The nanobody in this study covers a surface of a Burkholderia multivorans transcriptional regulator that runs from a strand, across several loops, to a hydrophobic patch formed largely by helices. All structures and effects on binding are computed, and none is measured.

The target sequence is: MATKRSQKIPPPQRVEGIVFHVALHFDRWVEVIGVPFEHRGRTWAIHRSTLSDPHTPALYSVSDVETGRSLGHIMEPSIDGARTTAIQIIDRATPEQWTEFFRVAKPRARARTASA

The starting nanobody is: EVQLVESGGGLVQTGGSLRLSCTASGSISSLLNMGWYRQVPGTQYELVAGIISRGILYYEDSVKGRFTISRDNAKNTLYLQMNSLKPEDTGMYYCAGATLSLLFPSWGQGTQVTVSS

Computed backbone of the complex, before any changes:
């Protein structure tokens, strides 16, 4: 959604980017650059979604930098929206969900998804 | 955890129409976003159409003006009306939605759409 010309646009902000790999289905990875933030003992990064058409306006997702695993299907039209949604998701995680999220993806299951 | 079941796919000629349905095992009103994704075997899933940020509609450029996403909360169902179909629209279609849960939503079994010349 485009911003109306009459609306005040915030001034540009400098951020440090982090280059890392987002995990895709079928044991594949893609290099992205993202805006990092720390929360609940992990480094996360907000990056352009790997699921949307690169020729459309950006939708943003959030992933764990170390594992490359993305938080649910966060698809936000703004960086701040993606960050806010990610923090809500992270804060709601039970210990069981936390453990499961950081478990290394099963190679056989991911390989089978790739062949589908 | 919300489970989603897709239906409505089939074989159709170029120019035809199909309506995909996605029925949820729980309330779809609790989903942060929901969408239809397409996969051609050996490729990644791509978002075709979505209801983002609790009401913002998203369409990839190639389907804009031909596809319409909608939902019926009373029936717990998400729809994709696909008009003016082209061979490029061929693929397995999945619906998915996000919650405030750390773990990603399950992909359904999908429904095949095949558009012949």
């Amino acid at each position: 959604m485009a911003t109306k010309r009459s609306q005040k646009i915030p001034p540009p902000q400098r951020v440090e980017g982090i280059v890392f790999h987002v995990a895709l289905h079928f044991d594949r990875w893609v290099e992205v650059i993202g805006v990092p933030f720390e929360h609940r003992g992990r480094t996360w990064a907000i990056h352009r979604s790997t699921l949307s058409d690169p020729h459309t306006p950006a939708l943003y997702s959030v992933s764990d930098v170390e594992t490359g695993r993305s938080l649910g299907h966060i698809m936000e039209p703004s960086i701040d929206g993606a960050r806010t949604t990610a923090i809500q998701i992270i804060d709601r995680a039970t210990p069981e969900q936390w453990t499961e999220f950081f478990r290394v993806a099963k190679p056989r299951a991911r390989a089978r998804t790739a062949s589908a | 955890e919300v489970q989603l079941v897709e239906s409505g796919g089939g074989l159709v000629q170029t120019g035809g129409s199909l309506r995909l349905s996605c029925t949820a095992s729980g309330s779809i009103s609790s989903l942060l976003n929901m969408g239809w994704y397409r996969q051609v075997p050996g490729t990644q899933y791509e978002l075709v159409a979505g209801i983002i940020s609790r009401g913002i509609l998203y369409y990839e450029d190639s389907v804009k003006g031909r596809f319409t996403i909608s939902r019926d909360n009373a029936k717990n169902t998400l729809y994709l009306q696909m008009n003016s179909l082209k061979p490029e629209d061929t693929g397995m279609y999945y619906c998915a939605g996000a919650t405030l849960s750390l773990l990603f939503p399950s992909w359904g079994q999908g429904t095949q759409v095949t558009v012949s010349s």

Numbering runs sequentially along each chain, without an antibody scheme. Each mutant is built on, and compared with, the best design so far, called the parent.

Q: Does the alanine 96 to serine substitution in CDR3 tend to improve or spoil binding?

A: It is predicted to spoil it. Alanine only grazes target His73, whereas serine hydrogen-bonds to it. However, binder residues 102 to 104 lose packing against target Gln97, Glu100 and Gly72, which may outweigh the new bond and some added packing nearby.

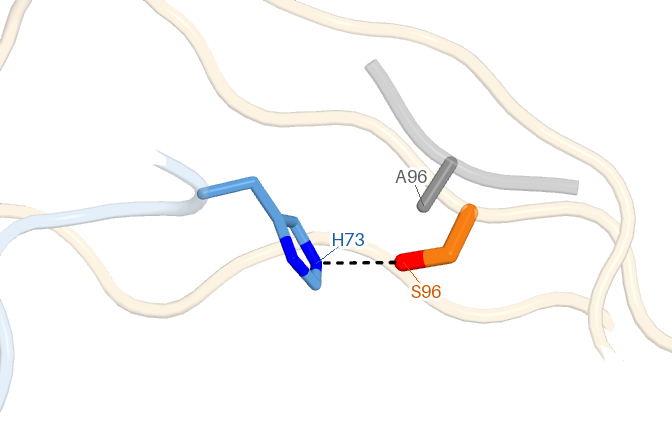
Alanine 96 to serine beside target His73, with the old side chain gray, the new one orange and the target blue. Each close-up shows one of several predicted models, with close polar atoms joined by dashes; the text follows the consensus of the predictions, so the two can differ.

Q: Does isoleucine 52 to asparagine, in CDR2, damage the interface?

A: Yes, predicted binding suffers badly. Isoleucine just brushes target Met75, and the mutant cannot be placed reliably on the target. So light a contact hardly explains the loss; perhaps the hydrophobic side chain supports the shape of CDR2.

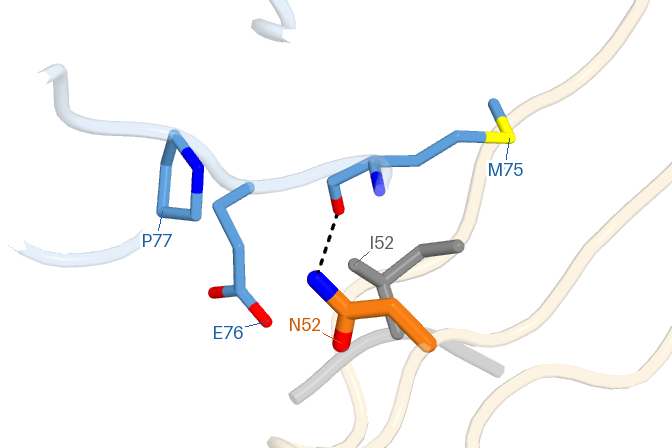
Isoleucine 52 to asparagine, near target Met75, Glu76 and Pro77.

Q: Would alanine 96 to valine be expected to raise or lower binding?

A: Lower it sharply, according to the prediction. Valine makes no lasting target contact, and the binder's framework residues Gln44 and Tyr45 lose their hold on target Leu24 and His25. Since serine also fares poorly, this position may have little room for anything beyond alanine.

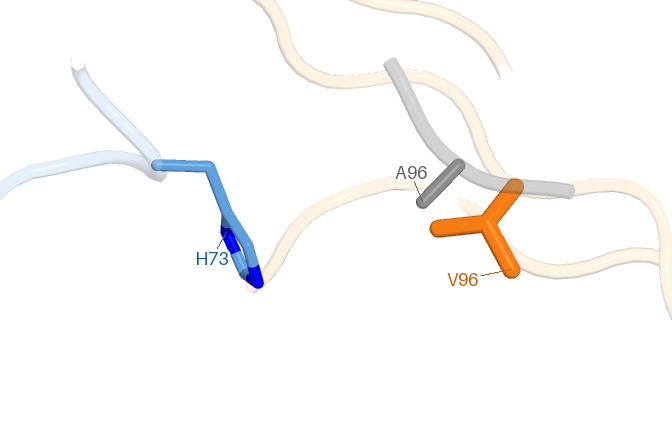
Alanine 96 to valine, near target His73.

Q: Does proline 105 to lysine, in CDR3, make the binder stick better?

A: No, modelled binding gets worse. Proline lightly touches target His73, while lysine finds no steady partner. The rigid ring may help hold the loop in shape.

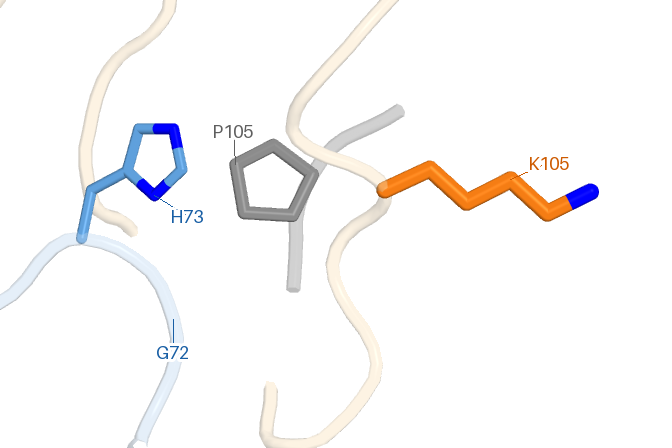
Proline 105 to lysine, near target Gly72 and His73.

Q: Is the leucine 102 to phenylalanine mutant better, worse or the same as the parent?

A: About the same, as computed. This CDR3 leucine lies in the hydrophobic patch, against target Leu71, Ile89, Ala93, Gln97, Trp98 and Phe101. Phenylalanine keeps those contacts and adds target Ile90, but binder Trp107 loses its hydrogen bond to target His25, possibly cancelling any gain.

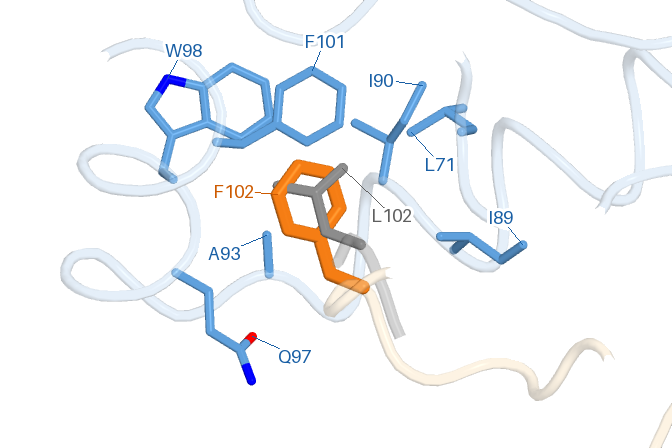
Leucine 102 to phenylalanine, among target Leu71, Ile89, Ile90, Trp98 and Phe101.

Q: Does phenylalanine 104 to tyrosine, in CDR3, tend to help or harm binding?

A: It seems to do neither in the model. Phenylalanine rests against target Arg69, Gly72 and His73, while the more polar tyrosine only skims the last two. That packing appears to be dispensable in this parent.

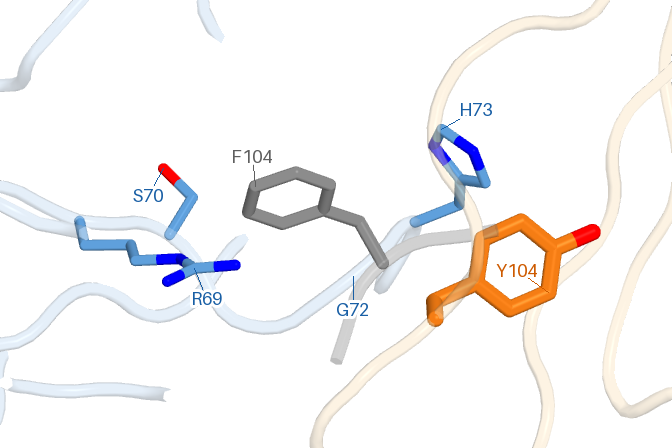
Phenylalanine 104 to tyrosine, beside target Arg69 through His73.

Q: Is the interface damaged by isoleucine 56 to tryptophan, in CDR2?

A: No, binding is expected to hold. A faint contact with target Pro77 gives way to packing against target Met1 and Leu59. The larger ring brings no clear benefit, so the starting design remains the parent.

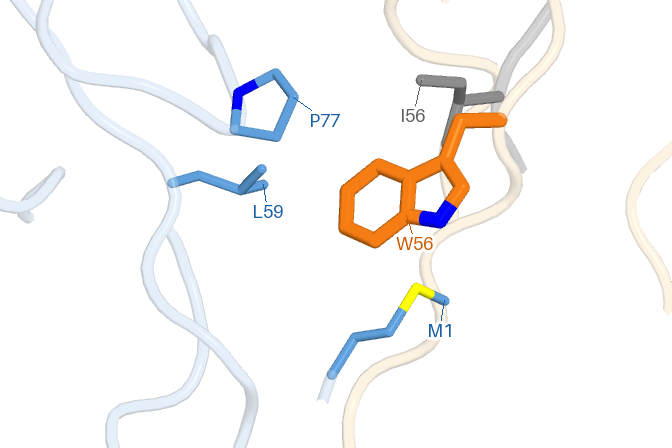
Isoleucine 56 to tryptophan, with target Met1, Leu59 and Pro77.

Q: Relative to the parent, would leucine 31 to phenylalanine, in CDR1, raise or lower binding?

A: It is predicted to raise it, and this mutant becomes the parent. Neither side chain makes steady contact with the target. Elsewhere, binder Gln44 gains packing against target His25, and binder Ala96 against target His73, so the effect is probably indirect, perhaps a shift in how the nanobody sits.

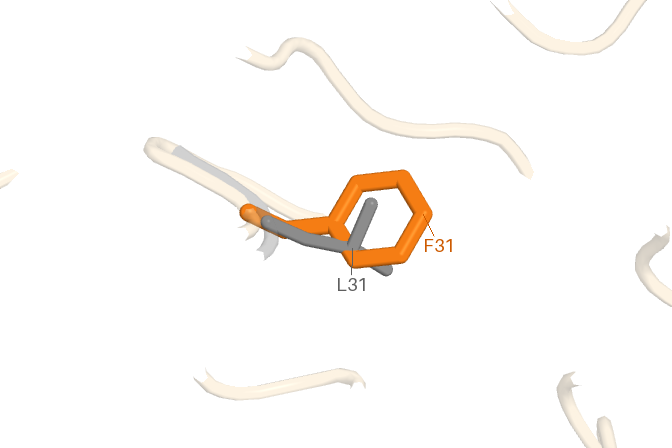
Leucine 31 to phenylalanine, with no target residue close enough to draw.

Q: Does leucine 103 to methionine, in CDR3, give a firmer grip?

A: No, computed binding stays roughly where it was, and leucine is kept. Leucine contacts target Gln97, Glu100 and Phe101. The flexible methionine leaves Glu100, reaches target Leu71, Ala93 and Trp98, and forms a backbone hydrogen bond with target Gly72. Binder Leu102 meanwhile loses target Ile89 and Ala93, suggesting that the two neighbours compete for one patch.

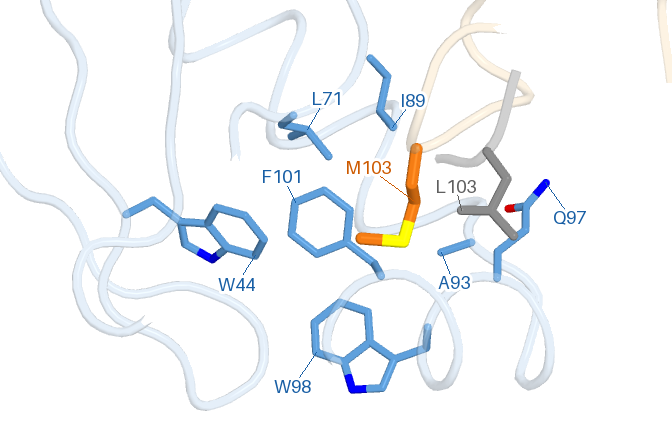
Leucine 103 to methionine, among target Leu71, Ala93, Gln97, Trp98 and Phe101.

Q: How does the tyrosine 58 to phenylalanine mutant compare with the parent?

A: Its predicted binding is worse. This CDR2 tyrosine hydrogen-bonds to target Thr56 and the backbone of target Asp53. Phenylalanine still lies against target Thr56 and Leu59, but loses both bonds and the contact with target Ser52. The hydroxyl seems to be what suits this polar loop.

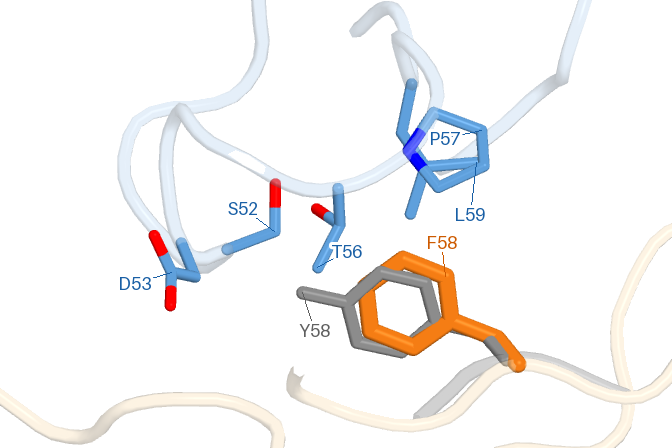
Tyrosine 58 to phenylalanine, beside target Ser52, Asp53, Thr56 and Leu59.

Q: Does leucine 100 to proline, in CDR3, tend to improve or spoil binding?

A: It tends to spoil it in the prediction. Leucine spans Gln88 and Arg92 on a target helix, while proline reaches only Arg92. Its shorter reach or its constrained backbone could be responsible.

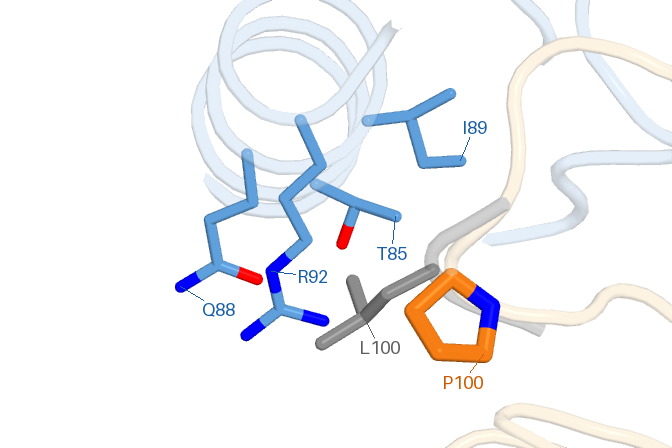
Leucine 100 to proline, facing target Thr85, Gln88, Ile89 and Arg92.

Q: Does leucine 100 to aspartate damage the interface?

A: Yes, binding is expected to suffer. Aspartate forms a salt bridge with target Arg92 but, like proline, gives up the packing against target Gln88. The charge pair apparently cannot replace a nonpolar side chain lying along both residues.

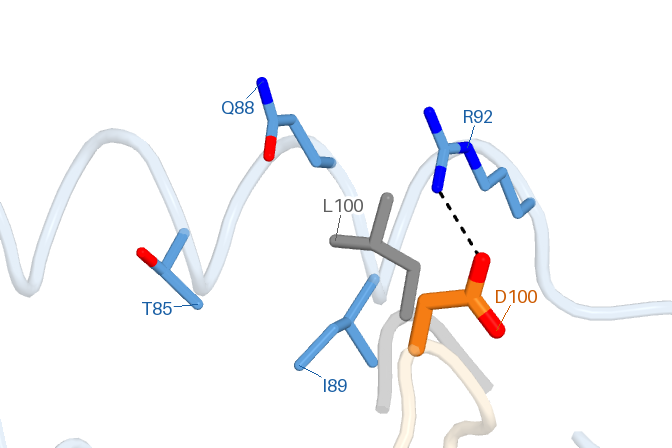
Leucine 100 to aspartate, facing target Thr85, Gln88, Ile89 and Arg92.

Q: Would phenylalanine 104 to tryptophan be expected to raise or lower binding?

A: Neither; modelled binding is about unchanged, and the parent stays. Both rings lie against target Gly72 and His73. Together with the tyrosine result, this suggests that the position tolerates different aromatic side chains.

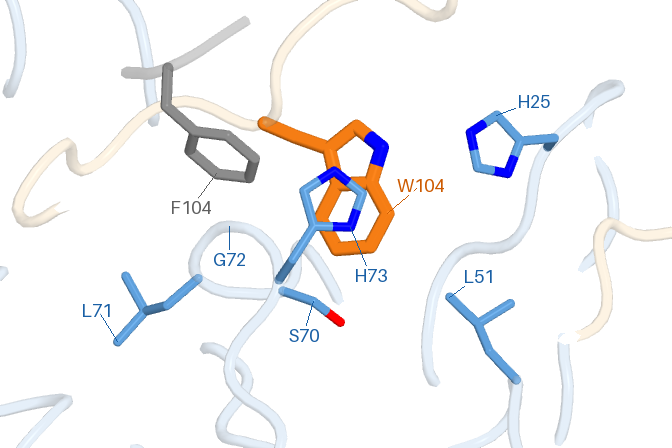
Phenylalanine 104 to tryptophan near target Gly72 and His73, with the old binder laid onto the new pose.

Q: Does leucine 102 to proline make the binder stick better?

A: No, it weakens predicted binding. Leucine's broad packing in the hydrophobic patch shrinks to glancing contacts with target Ile89 and Gln97. Binder Leu103 takes over part of the patch, but binder Ala96 and Ala98 both lose their packing against target His73, possibly because proline distorts the loop.

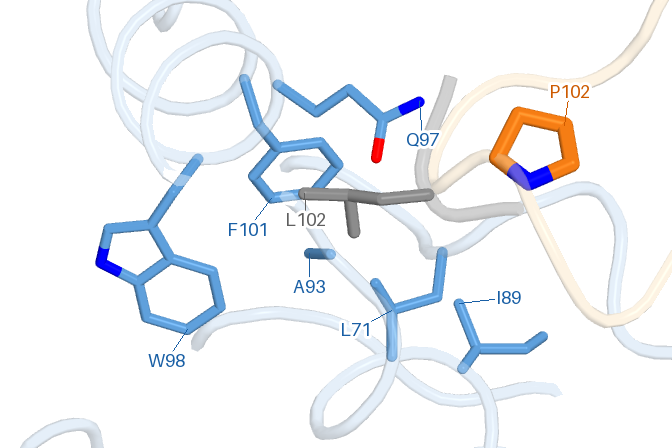
Leucine 102 to proline, near target Ile89, Ala93, Gln97, Trp98 and Phe101.

Q: Is the leucine 102 to serine mutant better, worse or the same as the parent?

A: Better, as computed, and it becomes the parent. Like proline, serine gives up leucine's packing and only brushes target Ile89 and Gln97. Binder Leu103 gains target Leu71, the backbone of binder Ser101 hydrogen-bonds to target Gln97, and binder Tyr45 meets target Phe26. A small, flexible residue may let its neighbour settle into the patch without the restraint that proline imposes.

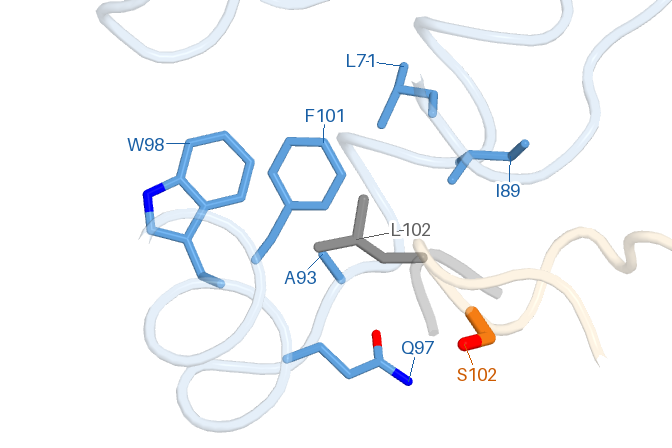
Leucine 102 to serine, near target Leu71, Ile89, Gln97, Trp98 and Phe101.

Q: Does alanine 98 to glutamine, in CDR3, tend to improve or spoil binding?

A: It is predicted to improve it, and the substitution is kept. Alanine contacts only target His73. Glutamine retains that contact, extends to target Gly72 and Ile89, and hydrogen-bonds to the His73 backbone. Its length and amide group seem well matched to this accessible stretch of main chain.

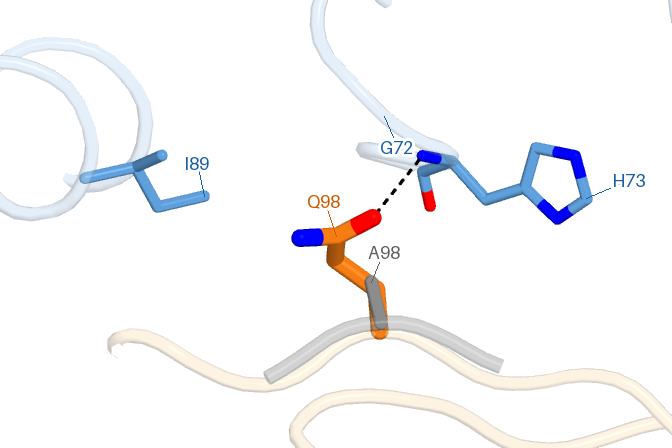
Alanine 98 to glutamine, beside target Gly72, His73 and Ile89.

The best design overall combines leucine 31 to phenylalanine, leucine 102 to serine and alanine 98 to glutamine. It is predicted to bind far better than the start, with a confidently modelled interface.

Its sequence is: EVQLVESGGGLVQTGGSLRLSCTASGSISSFLNMGWYRQVPGTQYELVAGIISRGILYYEDSVKGRFTISRDNAKNTLYLQMNSLKPEDTGMYYCAGQTLSSLFPSWGQGTQVTVSS

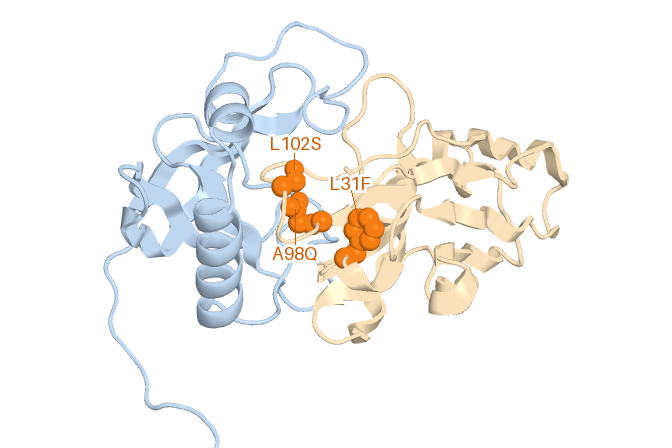
The final complex, with the target pale blue, the binder pale orange and the substituted side chains as orange spheres.

Against this target, the predictions favor a binder that engages strand, loops and helices together. Target His73 is the hub, receiving hydrogen bonds from binder Asn33, Tyr37 and Gln98, and packing from binder Pro105 and Trp107. The binder's framework holds target His25 through Gln44 and Tyr45, and pairs the Leu47 backbone with target Leu51. In CDR2, position 58 is best served by a ring with a hydroxyl.

On the helices, the predictions favor binder Leu100 along target Gln88 and Arg92, and a hydrophobic residue at binder position 103 filling the patch around target Trp98. They prefer serine at binder position 102 and phenylalanine at 31, and accept phenylalanine, tyrosine or tryptophan at 104. They argue against enlarging the binder's Ala96, making Ile52 polar, swapping Pro105 for lysine, putting proline at 100 or 102, or trading the packing of Leu100 for a salt bridge.